# Side-chain changes in a minibinder against a Dabb family protein

The target is a Dabb family protein from Betaproteobacteria, or possibly one domain of it.

Target sequence: MAIKHIVLVKFNGEASEGKIAELSKAFAELQFKIKGITAFEAGVNESPEGLNRGLTHAFVMSFVDGAARDAYLPHEQHQAFVSNLKPYLDDVLVVDYSL

Starting binder: GFSRKKLEEAKEVLEDSIEELEELIEEAEDDEERAALEDAYDDIVWFLMNFKNVVADDDLIEYMIEGFKEYMENNPIPEYSRKALERFIEILER

Predicted starting complex, target first:
Amino acid sequence: MAIKHIVLVKFNGEASEGKIAELSKAFAELQFKIKGITAFEAGVNESPEGLNRGLTHAFVMSFVDGAARDAYLPHEQHQAFVSNLKPYLDDVLVVDYSL
Amino acid sequence: GFSRKKLEEAKEVLEDSIEELEELIEEAEDDEERAALEDAYDDIVWFLMNFKNVVADDDLIEYMIEGFKEYMENNPIPEYSRKALERFIEILER
């Protein structure tokens, strides 16, 4: 079963626009470095309903299956990315589901 | 940039590899040979899925090429996968 991995974040005041662009690019590049990631997309919230709970950026990563998602979580390159991202976050919400 | 003909030629390398690997896996005589071919099959499918997702954006194609080169450098991969990916990249970089 393919997996969608949805990450919604709120960046803190240490995150310049340039840093956000850098982190977004680094996140996207994982799809070419970690086997089993099959798609990536990202965007800034533009929903007008005000229901985003302060989360401003969405990142959606697709995996070929649950085993690929499970291998991704402890993967060295993913962990390095998380270490670079985490200092710039005020909040994060993660949802995974099977297709 | 990447011409439509070049992109189609590169895609065909991966698609032809998938068809060939399907036959080789079916014909494999022992479990070790079959497992190695299945690893290669999984690699090629992964390369193709990523390529299909980035094909319309030259910057993303370039990022993919560099990422796949890094993947080959940092991981032991089947010989079949390496040869197919090298040919794929060669076509794109002409």

However plausible, the structures and binding effects described here are computed predictions, not measurements.

## M49→A and F68→W

Introduced together into the starting binder, M49→A and F68→W are a predicted improvement for binding. On helix 2, alanine gives up most of methionine's contact with target T38. On helix 3, tryptophan replaces phenylalanine against target F32, offering a broader aromatic face. Binder W46 and N50 gain hydrogen bonds to the backbone of target Q31, and W46 also meets target K33. This variant alone cannot apportion the credit, and both changes enter the running best.

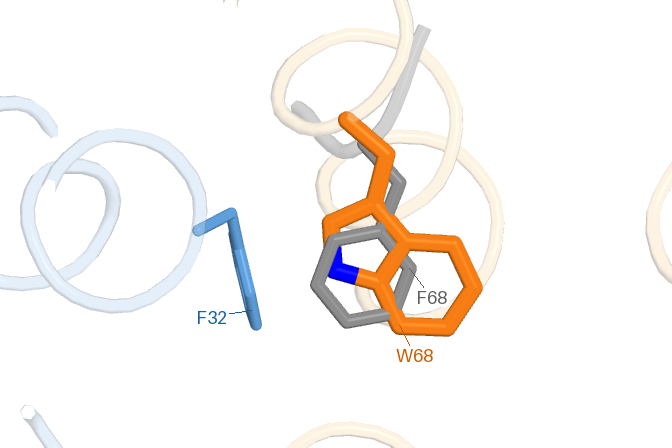
F68→W beside target F32, with the old side chain in gray, the new one in orange and the target in blue. Only one of the repeated predictions is pictured each time, with dashes for its possible hydrogen bonds; a bond that most other predictions lack is treated as absent in the text.

## K5→R

With K5→R in place, the binder is predicted to roughly match the running best. Neither side chain at this helix 1 position keeps a steady contact with the target, and the positive charge is conserved, which probably explains the indifference. K5 stays.

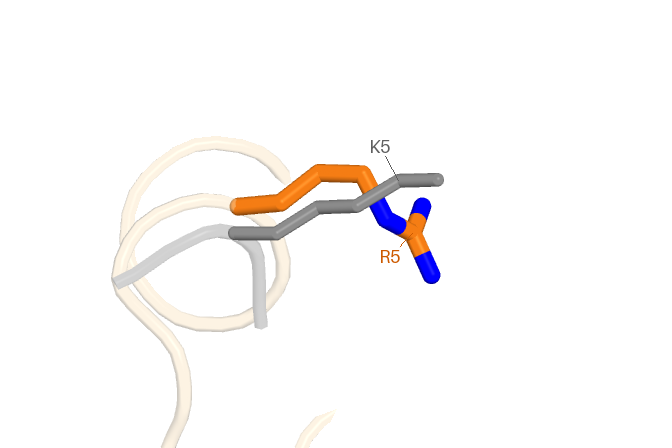
K5→R, with no target residue near enough to draw.

## V54→I

The binder is changed by V54→I, and a large impairment of binding is predicted. Isoleucine on helix 2 rests against target F32, as valine does. Binder Y63 gains contact with that ring, but W46 and N50 lose their hydrogen bonds to target Q31, and W46 leaves target K33. The extra carbon may crowd a snug site and shift its neighbours. V54 stays.

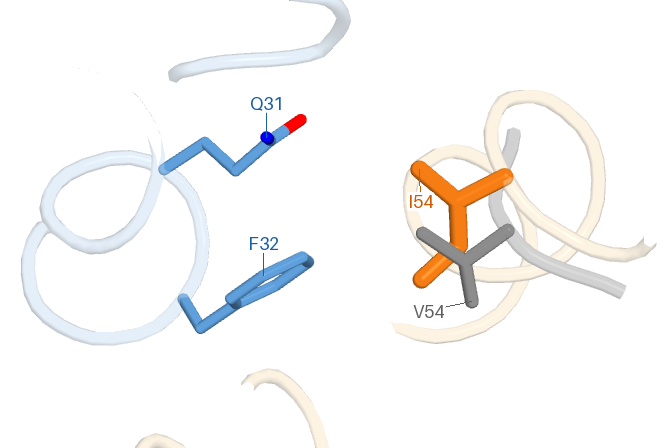
V54→I with target Q31 and F32.

## D39→F

Incorporating D39→F is expected to leave affinity about the same. On helix 2, aspartate's salt bridge with target K35 gives way to a backbone hydrogen bond to the same lysine. A negative charge therefore seems dispensable here, although an aromatic ring offers no evident advantage. The change is dropped.

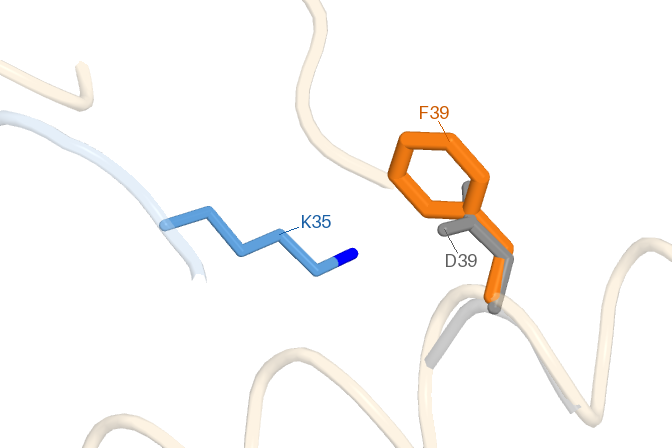
D39→F beside target K35.

## W68→F

Introduced into the running best, the reversion W68→F is a predicted setback for binding. Either ring lies against target F32, but with the smaller one, binder W46 loses its hydrogen bond to target Q31 and its contact with target K33. Because binder A49 remains, this variant isolates a benefit of tryptophan, whose bulk may help seat W46. W68 stays.

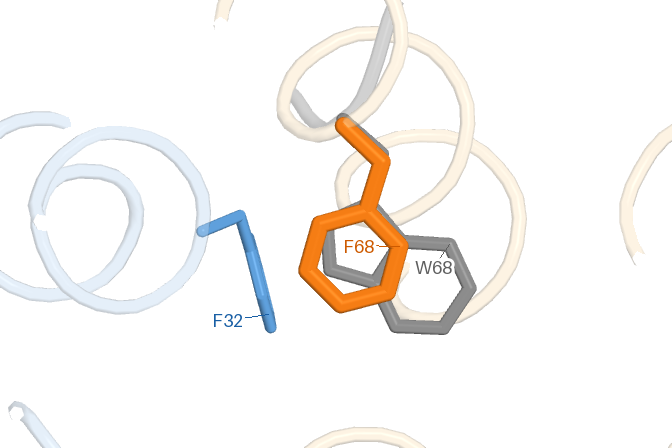
W68→F beside target F32.

## D43→L

With D43→L in place, the binder is predicted to underperform the running best by a wide margin. Leucine on helix 2 touches target K35 but cannot replace aspartate's salt bridge, probably leaving the lysine's charge poorly compensated. Binder Y63 gains contact with target F32, while binder W46 loses its links to target Q31 and K33. D43 stays.

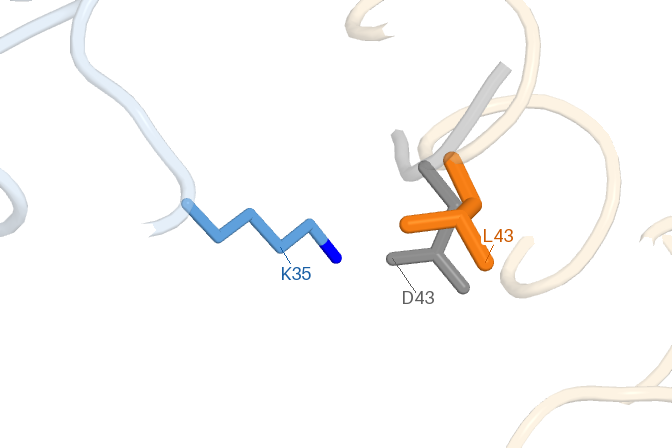
D43→L beside target K35.

## D42→N

The binder is changed by D42→N. What follows is a severe impairment of computed binding. Both side chains only graze target K35 from helix 2, so the contacts do not explain the result. A lost longer-range attraction to the lysine is one possibility. D42 stays.

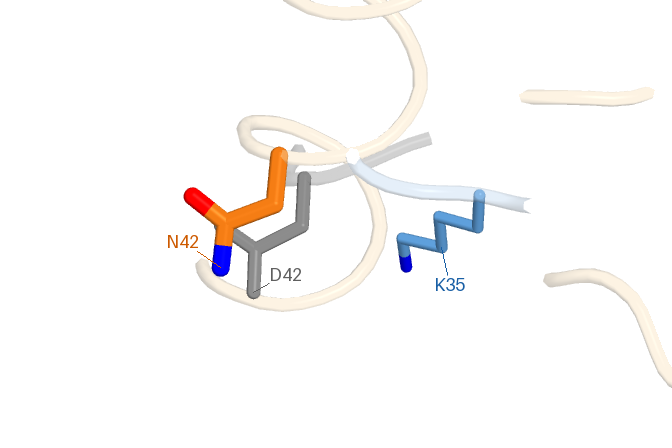
D42→N near target K35.

## E70→L

Incorporating E70→L is expected to reduce affinity. From helix 3, glutamate lies along target K33, forms a salt bridge with it and hydrogen-bonds to target Q77. Leucine holds no lasting contact, suggesting that this site depends on polar pairing. E70 stays.

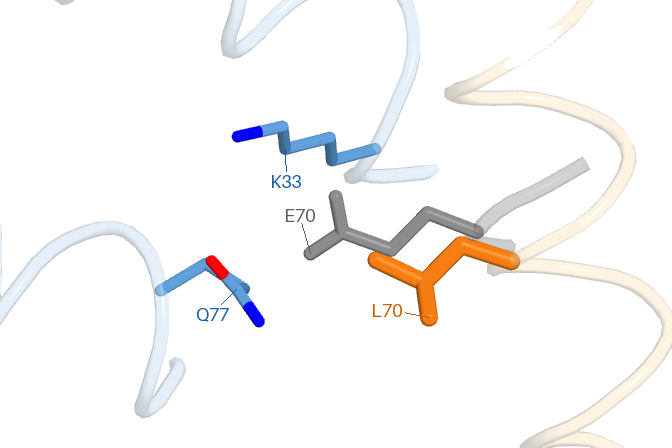
E70→L with target K33 and Q77.

## Y63→F and M64→K

Introduced together on helix 3, Y63→F and M64→K are a major setback for predicted binding. Binder position 63 trades target K25 for A28, E29 and F32. The new lysine keeps methionine's contact with target F32 and adds a hydrogen bond to target Q31. Meanwhile, binder W46 loses its hold on target Q31, F32 and K33. A charge within the nonpolar cluster may be costly, but neither change is tested alone. Both are dropped.

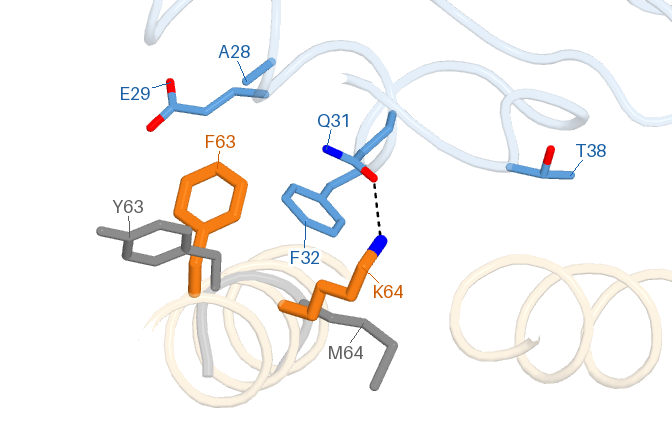
Y63→F and M64→K with target A28, E29, Q31, F32 and T38, the old binder overlaid on the new pose.

## E70→R

With E70→R in place, the binder is predicted to fall far short of the running best. Glutamate pairs with target K33 and Q77, whereas arginine cannot be placed reliably, so its contacts are unknown. Repulsion from the target lysine would plausibly explain why reversing the charge costs more than removing it with leucine. E70 stays.

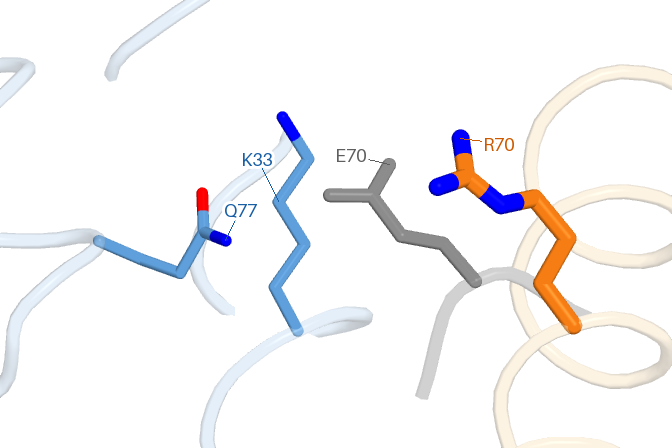
E70→R with target K33 and Q77.

## K6→Q and Y63→M

The binder is changed by K6→Q and Y63→M, with essentially no net effect on predicted binding. Position 6, on helix 1, has no stable target partner before or after. Methionine keeps tyrosine's contact with target K25 and adds A28, E29 and F32. However, binder W46 and N50 lose their hydrogen bonds to target Q31, and W46 leaves target K33. These gains and losses may cancel, and the running best is unchanged.

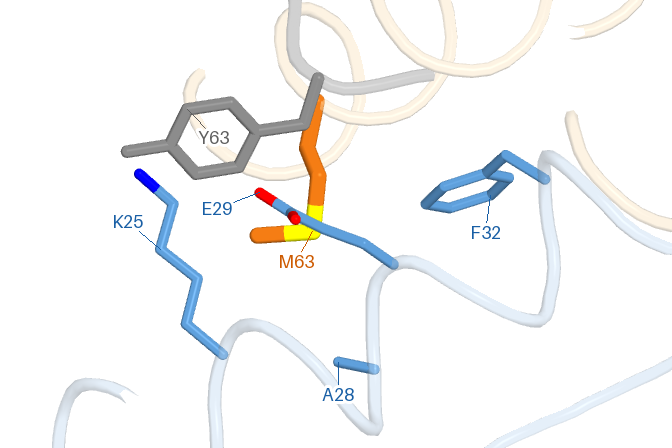
Y63→M with target K25, A28, E29 and F32.

## Y63→M

Incorporating Y63→M alone is expected to boost affinity. Where tyrosine meets only target K25, methionine reaches K25, E29 and F32, perhaps because its flexible chain follows the target helix more closely. Binder W46 again leaves target K33, but the hydrogen bonds to target Q31 survive. The comparison suggests that K6→Q offsets the benefit in the previous variant, though no direct contact explains how. M63 joins the running best.

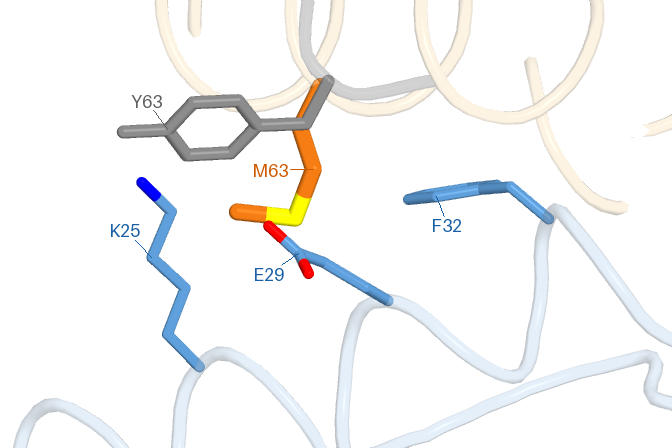
Y63→M with target K25, E29 and F32.

## D39→T and N53→F

Introduced together on helix 2, D39→T and N53→F are a large predicted setback for binding. In the current running best, D39 makes a backbone hydrogen bond to target K35, which threonine scarcely reaches. Phenylalanine keeps asparagine's contact with target A39 and adds F40, but forfeits the hydrogen bond to the backbone of target T38. Binder N50 also loses its bond to target Q31, and binder Y71 leaves target K35. Lost polar anchoring may be responsible, but the two changes cannot be separated. Both are dropped.

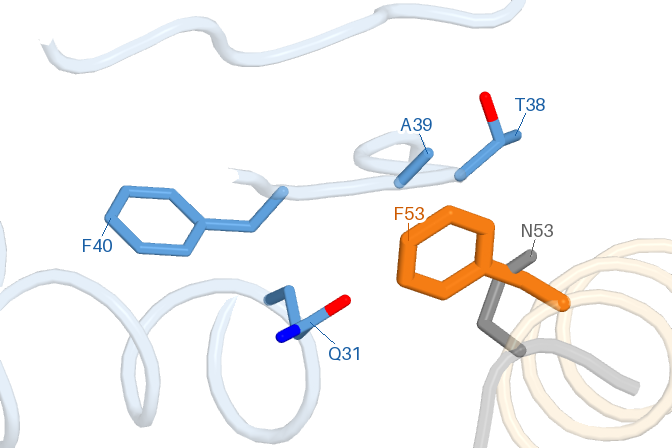
N53→F with target Q31, T38, A39 and F40.

## D39→N

With D39→N in place, the binder is predicted to outbind the running best. Asparagine keeps the backbone hydrogen bond to target K35 and also bonds to it through its side chain. Taken with the neutral phenylalanine variant, this suggests that a well-placed hydrogen bond is worth more here than charge. N39 is carried forward.

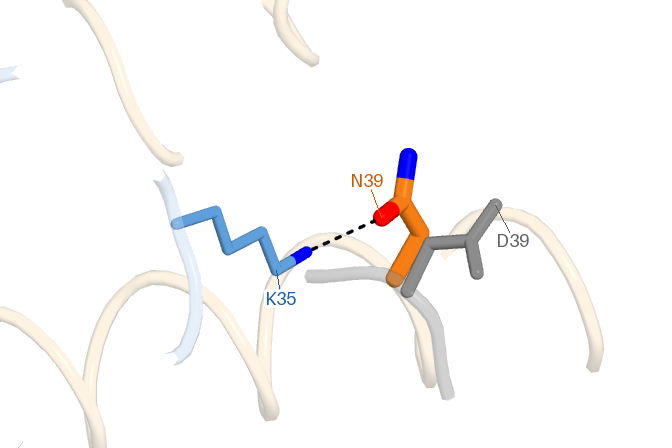
D39→N beside target K35.

## A49→Q and N53→D

The binder is changed by A49→Q and N53→D on helix 2. What follows for modelled binding is impairment. Glutamine touches target T38, as alanine now does. Aspartate stays against target A39 but lacks asparagine's hydrogen bond to the T38 backbone, possibly because a carboxylate cannot act as a donor. Binder W46 loses its bond to target Q31, and binder Y71 leaves target K35. Neither change can be blamed alone, and neither is kept.

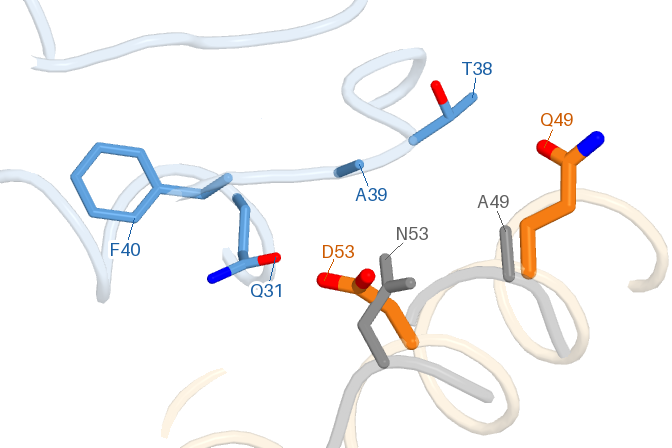
A49→Q and N53→D with target Q31, T38, A39 and F40.

## L60→F

Incorporating L60→F is expected to reduce affinity sharply. Both residues merely brush target F32 from helix 3, so direct contacts explain little. Binder W46 loses its hydrogen bond to target Q31, hinting that the larger ring disturbs how the binder's helices sit. L60 stays.

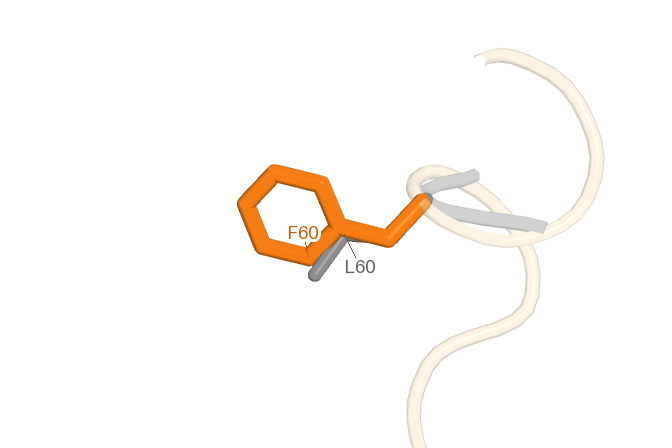
L60→F, with no target residue near enough to draw.

## The final design

The best design overall carries D39→N, M49→A, Y63→M and F68→W. Its predicted binding is far better than that of the starting binder, and its interface is modelled with confidence.

Final binder: GFSRKKLEEAKEVLEDSIEELEELIEEAEDDEERAALENAYDDIVWFLANFKNVVADDDLIEMMIEGWKEYMENNPIPEYSRKALERFIEILER

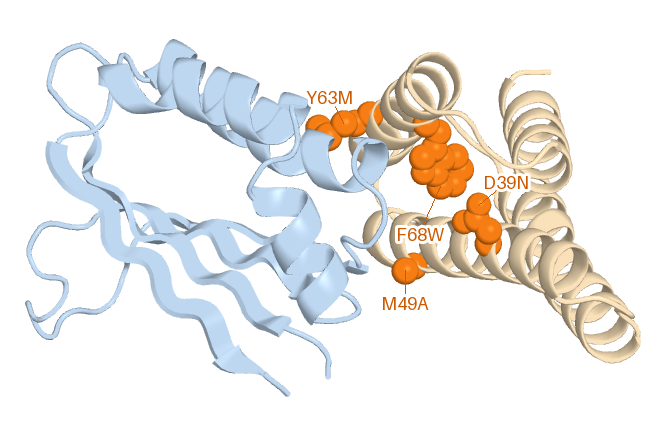
The final complex, with the target in pale blue, the binder in pale orange and the side chains that differ from the start as orange spheres.

## What this target wants from a binder

The predictions favor a closely fitted nonpolar cluster around target F32, built from binder W46, V54, M63, M64 and W68. Single changes support a broad tryptophan at 68 and a flexible methionine at 63. Alanine suffices at binder position 49, though its own contribution is never isolated.

They also favor hydrogen bonds to the target backbone, from binder W46 and N50 to target Q31 and I37, and from binder N53 to target T38. Many weaker variants lose a bond to Q31. Asparagine looks preferable at 53, although it is only replaced alongside other changes.

The target's lysines call for polar partners. Binder D43 and the neutral amide of N39 engage target K35, binder E70 engages target K33 and Q77, and the ring of binder Y71 lies against both lysines.

The predictions argue against removing the binder's acids at 42, 43 or 70, reversing the charge at 70, adding bulk at 54 or 60 and, less certainly, placing lysine at 64. Binder D42 and L60 show that a residue with little target contact is not necessarily free to change.